Student: How does a minibinder grip a site on bleomycin resistance protein where the strands display aromatic and polar side chains, with both positive and negative charges nearby?

The target is: MPKLGAVTPILRIFDIAKAREFYVGFLGLEVQWEHRFDDNAPLYMAVGRDGCVLHLSEHHGDGAPGIAVRIKVEDIAALHRELIGKNYRFARPGLEETPWKSREISVADPFGNRLHFYEEMAA

The starting binder is: MRYPFRSAAGNEYLLEPHPVRERAGEPALVRFDVYDAATGRFLAKATVRLRYAGDPSVSYEAQVEDAVRRFGPHIDDHVAYVERYRREHQ

Here is the predicted structure of the unmutated complex.
């Protein structure tokens, strides 16, 4: 039987410097690799941290308006402290408890891509 | 120099590093030309950050070896992206 594995979201970006500021500077992801087919082609980059990998693309047709991804976190309180400590100009996200027994941090990048970090609360 | 790397899936690659000129305010980079080890065919190129750029205690060779260790686990993903994109946009 075929088995499905991990998902790698492809998110549309429009400004490389703003993308690096948000994903690397604020979220603490590392650039794993970058690619252009030639010097003037759109940039495509893989960023990640631990088991989380995202692809960020300037290419037409990649991504979707209003896309949201959910990212499971171990120790979301520590992530929250890390994010607040960065003093990122455009977001100071809260840490929310939900009615379905999880804690969540929600952010949007400069391009309208939405990321929801969550951790399930122990029963 | 070409650096061999065998992915978790068992694909074997040769990575040929080329230094990339750093722009003002950006970290130093290396571009890997990625080859299929068995056939020698060029598969893709990838740009990776050198973690120790500007540190005189770390040789260039050691910095590239570090970049190979960090990029290597993602080579299958990178090659798959390049092949998919090439097919879809050519």
């Amino acid at each position: 039987m075929p088995k499905l594995g991990a998902v790698t979201p492809i998110l549309r970006i429009f400004d490389i410097a703003k993308a690096r500021e948000f994903y690397v500077g604020f979220l603490g992801l590392e650039v794993q690799w970058e690619h252009r087919f030639d010097d003037n082609a759109p940039l495509y980059m893989a960023v990640g941290r631990d088991g989380c990998v995202l692809h960020l693309s300037e290419h037409h047709g990649d991504g979707a308006p209003g896309i949201a991804v959910r990212i499971k976190v171990e120790d979301i309180a520590a992530l929250h402290r890390e994010l607040i400590g960065k003093n990122y100009r455009f977001a100071r996200p809260g840490l929310e408890e939900t009615p379905w027994k999880s804690r969540e941090i929600s952010v949007a990048d400069p391009f309208g891509n939405r990321l929801h970090f969550y951790e399930e609360m122990a029963a | 120099m070409r650096y061999p790397f065998r992915s978790a899936a068992g694909n074997e690659y040769l990575l040929e590093p080329h230094p990339v000129r750093e722009r003002a305010g950006e970290p130093a980079l290396v571009r890997f030309d990625v080859y299929d080890a068995a056939t020698g065919r060029f598969l893709a190129k990838a740009t990776v950050r050198l973690r120790y750029a500007g540190d005189p205690s770390v040789s260039y060779e050691a910095q590239v070896e570090d970049a190979v260790r960090r990029f290597g686990p993602h080579i299958d993903d990178h090659v798959a992206y390049v092949e998919r994109y090439r097919r879809e946009h050519q």

Tutor: It has to match a mixed surface in both shape and chemistry. Every structure and binding outcome here is predicted from modeled complexes rather than measured.

Student: What does Y81E do in the binder's helix?

Tutor: It scores below the start, which remains the current lead. Y81 rests against target W33, H35 and Y44 and hydrogen-bonds to H35 and H59. Glutamate probably suits these rings poorly, but the variant cannot be placed reliably, so its contacts are unknown.

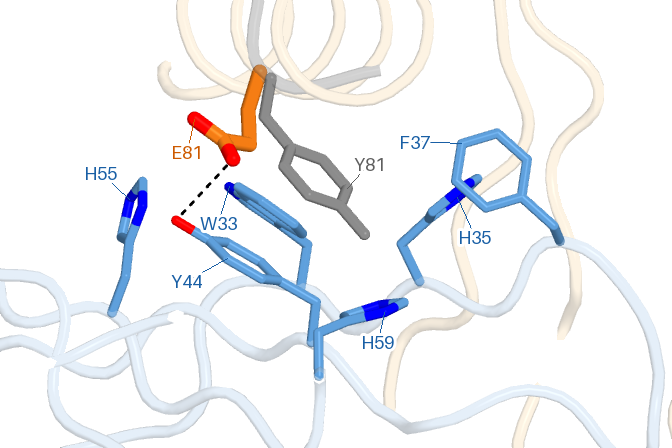
Y81E near target W33, H35, Y44 and H59, with the old side chain gray, the new one orange and target residues blue. The close-ups each come from a single predicted structure, whose polar contacts are dashed; the discussion ignores those that don't recur across predictions.

Student: And T47D, in the binder's fourth strand?

Tutor: Computed binding goes up, making this the current lead. Aspartate keeps the backbone hydrogen bond to target E34 and adds packing against it. Elsewhere, binder R23 bonds to the backbone of target D39, though it nears the like-charged R36. Binder P27 settles against target R20, while binder R49 leaves that positive neighbor. Since two acids would not attract, these shifts may explain the gain.

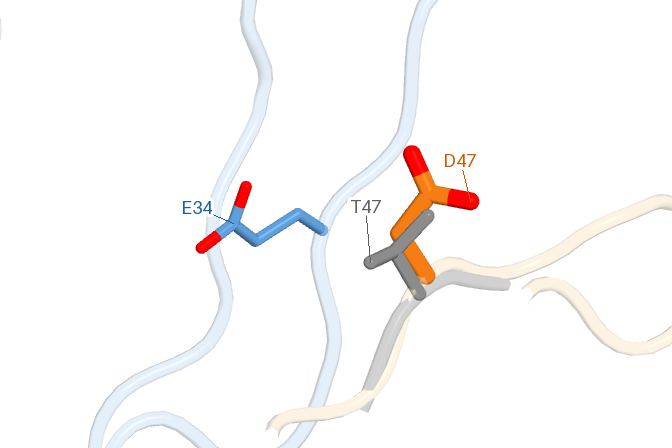
T47D beside target E34.

Student: What about V20A/Y81F?

Tutor: The pair is predicted to bind more tightly, and both replacements carry forward. F81 still lies against target W33, H35 and Y44, giving up the hydrogen bond to H35. Binder loop position 20 has no lasting contact either way, although neighboring R21 now leans on target D39. The hydroxyl looks dispensable, but neither replacement can take sole credit.

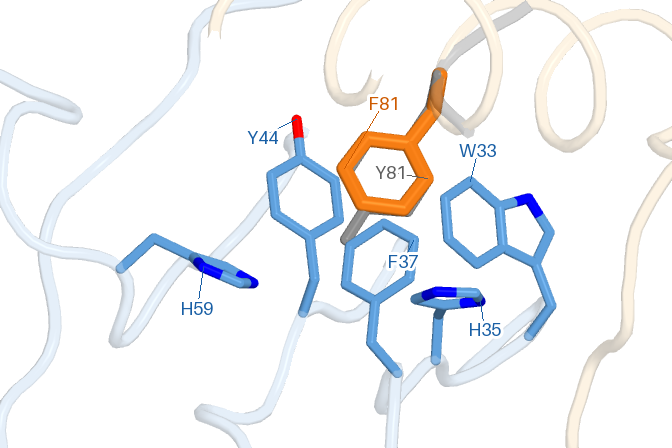
Y81F among target W33, H35, F37 and Y44.

Student: How does R21V fare in that loop?

Tutor: It scores about level, so the current lead keeps arginine. R21 packs against target D39 and forms a salt bridge with it, whereas valine only grazes it. Perhaps the bridge is worth little because water competes for both charges.

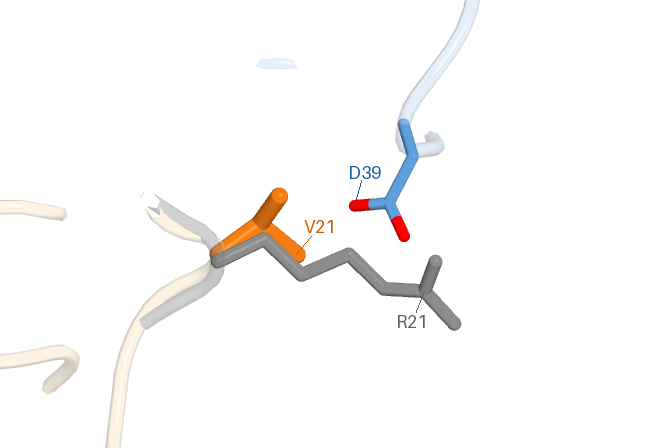
R21V beside target D39.

Student: What happens with Y85K, farther along the helix?

Tutor: That is a predicted loss, and tyrosine stays. Y85 contacts target F37 and H59 and hydrogen-bonds to H59. Lysine touches both and trades that bond for a salt bridge to target D62, while binder H89 reaches F37. The new contacts apparently cannot replace what the ring and hydroxyl provide.

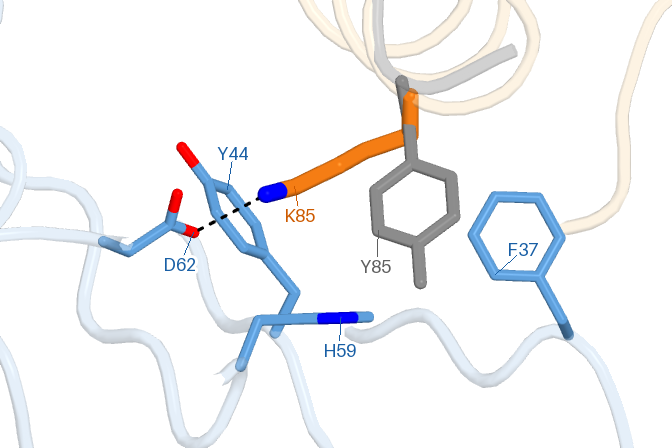
Y85K with target F37, H59 and D62.

Student: And F81L?

Tutor: It scores far below the current lead. Leucine still meets target W33 and Y44 but misses H35, and binder D77 loses its hydrogen bond to target H55. Being hydrophobic seems insufficient here: a broad, flat ring probably spans the target's rings better than a branched chain.

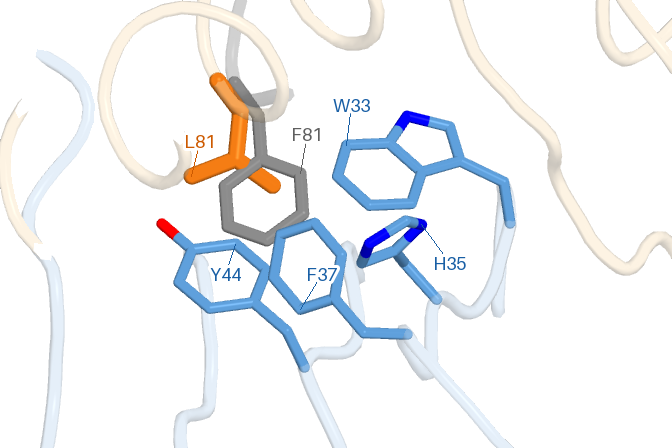
F81L among target W33, H35, F37 and Y44.

Student: What does Y85L do?

Tutor: Computed binding goes down sharply. Leucine retains contact with target F37 but loses both the packing and the hydrogen bond at H59. Lysine still touches H59 and costs less, which suggests that this position needs reach and a polar tip.

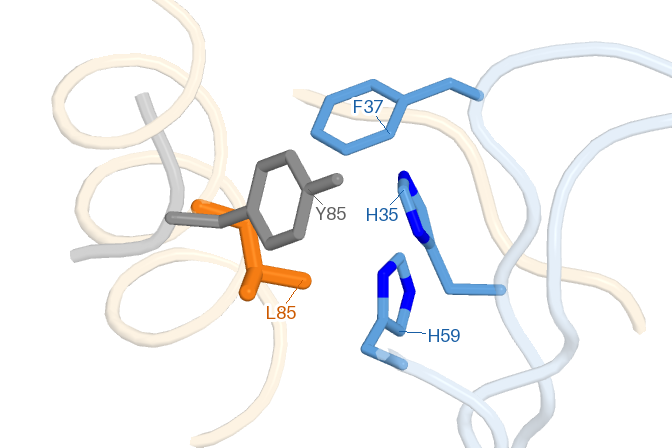
Y85L near target H35, F37 and H59.

Student: What about E26W/V48W, in a loop and the fourth strand?

Tutor: Together they are predicted to be very damaging. Binder E26 forms a salt bridge with target R20, despite lying near the acidic E34. W26 merely brushes target I16, E34, R36 and L43, and position 48 swaps a faint touch on target Q32 for one on W33. Binder R21, R23 and P27 all lose packing. Binder F71 gains contact with target Q32, and R49 bridges to E34 but approaches R20. The added bulk may unsettle the loop, though the blame cannot be divided between the replacements.

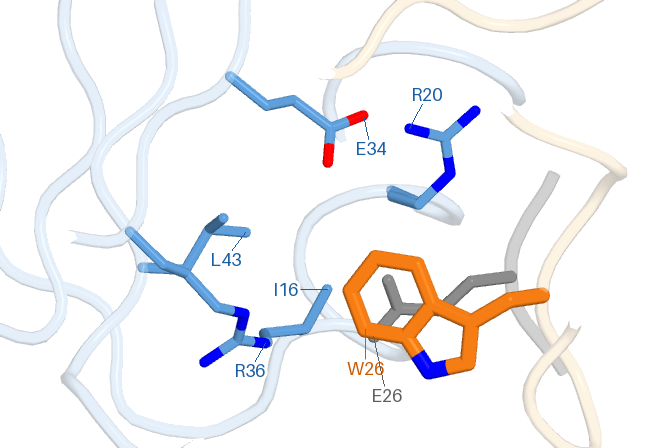
E26W with target I16, R20, E34, R36 and L43.

Student: How does F71E fare in the helix?

Tutor: It brings a large predicted loss. F71 lies against target W33, and a carboxylate is probably a poor partner for that ring. The variant has no dependable modeled arrangement, so this explanation is tentative.

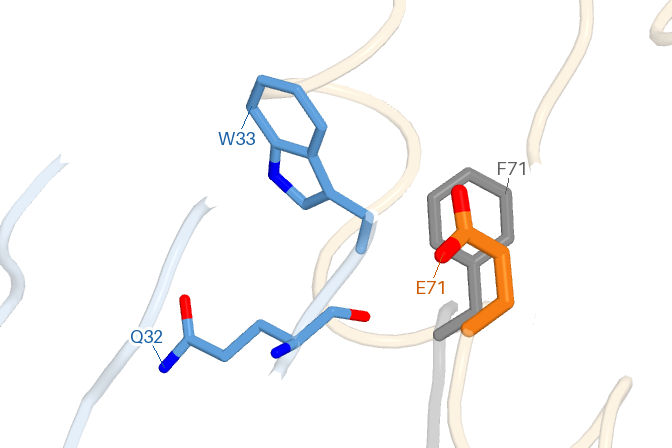
F71E near target Q32 and W33.

Student: And R49I, in the fourth strand?

Tutor: It is predicted to be advantageous and joins the current lead. Arginine has no consistent partner in the preceding lead, whereas isoleucine packs against target V31. A branched hydrocarbon suits a strand and plausibly covers valine better than a flexible, charged chain.

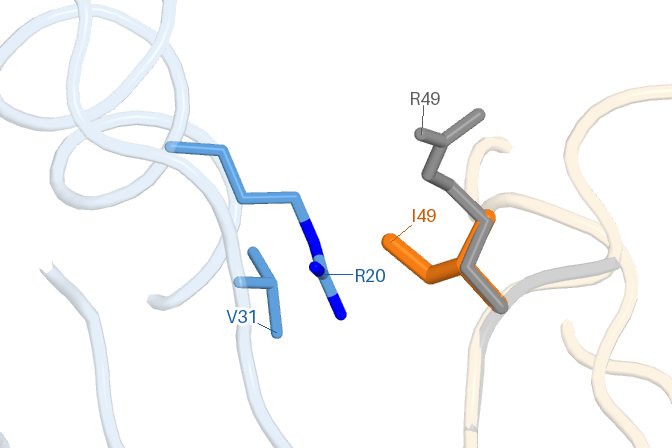
R49I with target R20 and V31.

Student: What does F5A do in the first strand?

Tutor: It scores above the current lead and is kept. Neither side chain makes sustained contact with the target. Binder D77 gains packing on target W33, so the effect may be indirect, but the contacts do not really explain it.

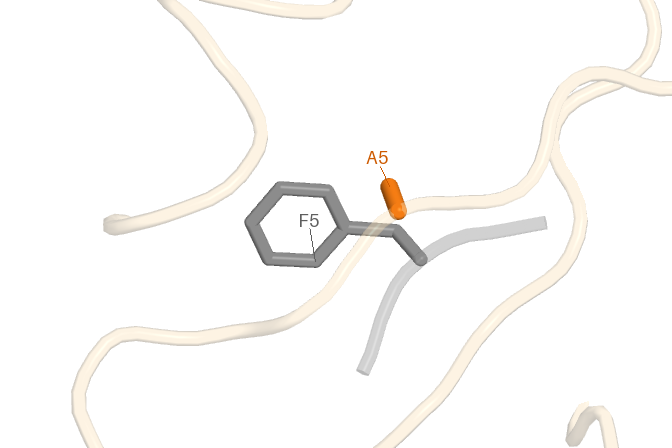
F5A, with no target residue close enough to be drawn.

Student: What about H78F, in the helix?

Tutor: Computed binding is essentially unchanged, and histidine stays. Both rings sit against target W33 and H35, suggesting that histidine's polarity is not essential. Binder R21 loses its salt bridge, D77 its packing on target W33, and F81 a contact that the current lead makes with target F37, all without evident net cost.

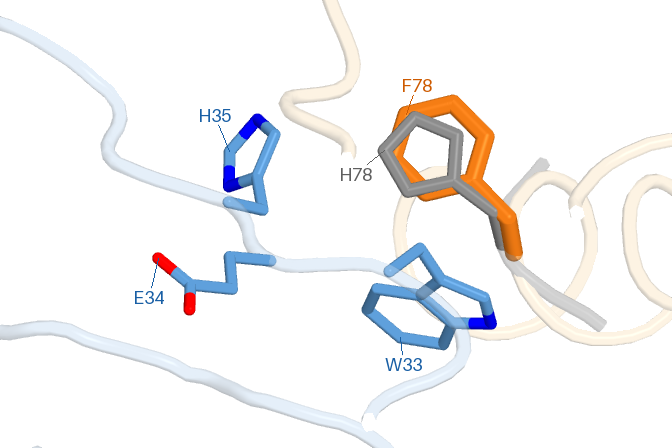
H78F beside target W33, E34 and H35.

Student: And H78M?

Tutor: It is predicted to be tolerated, with no gain to carry forward. Methionine holds on to target W33 but lets go of H35, and binder F81 again loses target F37. Covering W33 may be enough at this position, even without a ring.

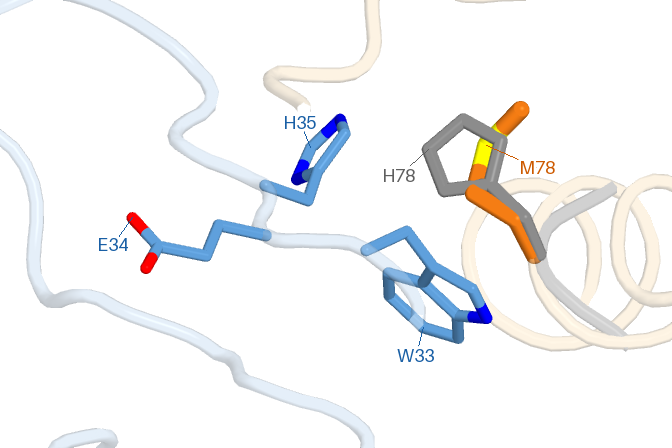
H78M beside target W33, E34 and H35.

Student: How does F71Y compare?

Tutor: It scores about the same, so phenylalanine remains. Tyrosine also rests on target W33, and its hydroxyl finds no bonding partner on the target. Binder R23 gains a salt bridge to target D39, while binder D77 loses its packing on W33.

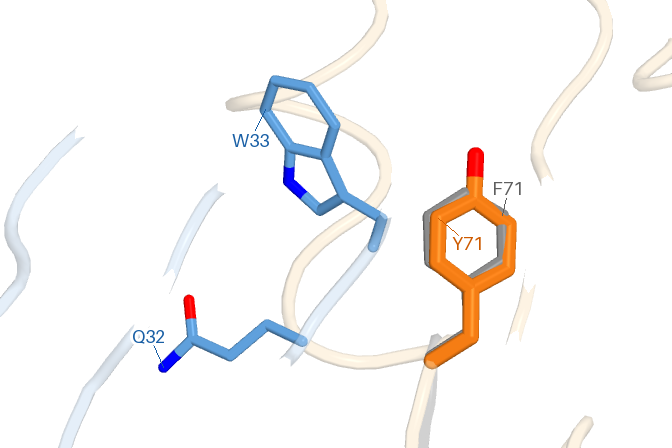
F71Y near target Q32 and W33.

Student: And F71V?

Tutor: Predicted binding holds steady, and the current lead stands. Valine only skims target Q32 and W33, while binder E26 gains a salt bridge to target R36. A ring thus seems optional here, which points to charge as the likelier problem with glutamate.

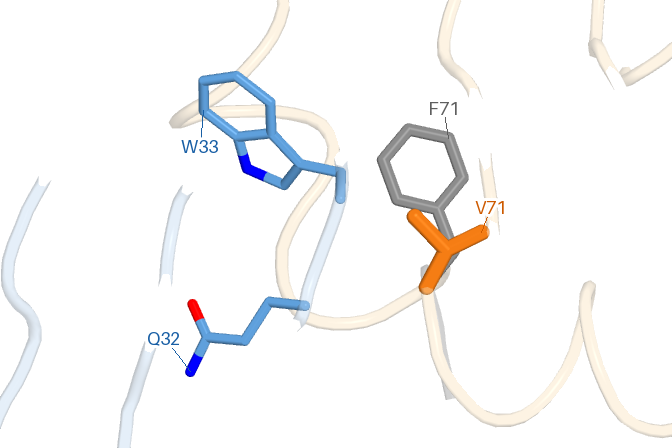
F71V near target Q32 and W33.

Student: What happens with L29Q/D77E, in the third strand and the helix?

Tutor: This variant is predicted to bind more weakly and is set aside. Q29 hydrogen-bonds to target E34, which leucine hardly reaches. E77 keeps the bond to target H55 and packs there, but gives up aspartate's bond and packing with W33. Binder F81 also loses target F37, although binder R23 and K45 gain polar links to D39 and the F37 backbone. The lost ring contacts may outweigh the new bonds, but neither replacement is seen alone.

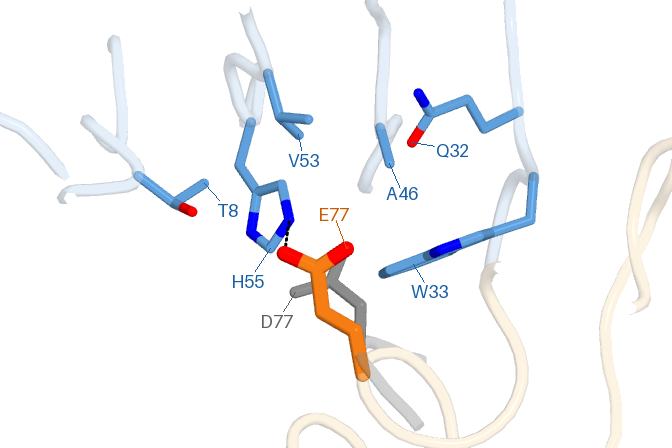
D77E with target Q32, W33, V53 and H55.

Student: What about P27I/L29M?

Tutor: Computed binding goes down, so neither is kept. Isoleucine contacts target R20 as proline does, and methionine packs more fully against target E34. However, binder R21 and R23 lose their packing on target D39 and R36, even as R23 escapes a like charge. Proline's rigidity may help position this loop, though either replacement could be responsible.

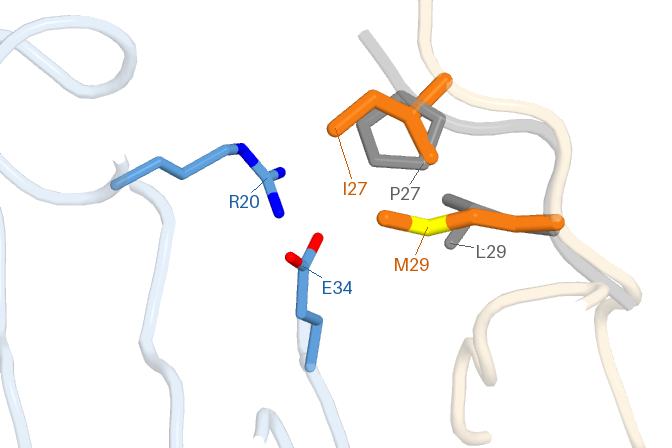
P27I/L29M with target R20 and E34.

Student: Which design ranks highest overall?

Tutor: The one carrying F5A/V20A/T47D/R49I/Y81F. It scores far above the start, and its interface is modeled with confidence. Its sequence is: MRYPARSAAGNEYLLEPHPARERAGEPALVRFDVYDAATGRFLAKADVILRYAGDPSVSYEAQVEDAVRRFGPHIDDHVAFVERYRREHQ

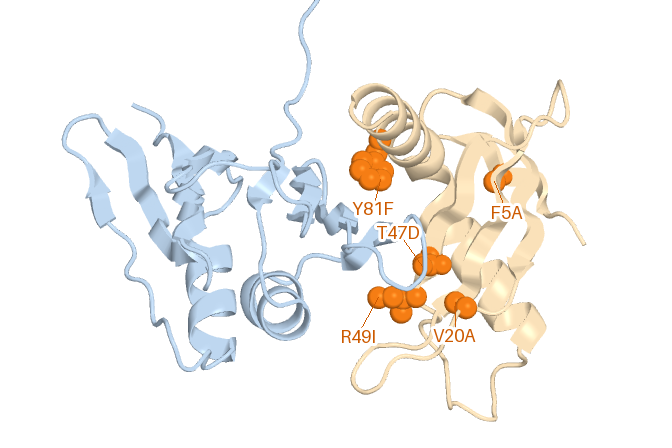
The final complex, with the target pale blue, the binder pale orange and side chains that differ from the start as orange spheres.

Student: So what does this target want from a binder?

Tutor: The predictions favor a helix that covers the target's rings. Binder position 81 does best with an aromatic ring against target W33, H35, F37 and Y44, and position 85 with a tyrosine reaching F37 and H59. Positions 71 and 78 accept several uncharged side chains beside W33. Aspartate at 77 links target W33 and H55, though its advantage rests on a paired replacement.

Alongside the helix, they favor a strand with aspartate at 47, bonded through its backbone to target E34, and a hydrophobic side chain at 49 against target V31. More tentatively, they favor keeping binder E26 and P27 beside target R20. They count against glutamate at 71 or 81, leucine at 81 or 85, lysine at 85, and tryptophans together at 26 and 48.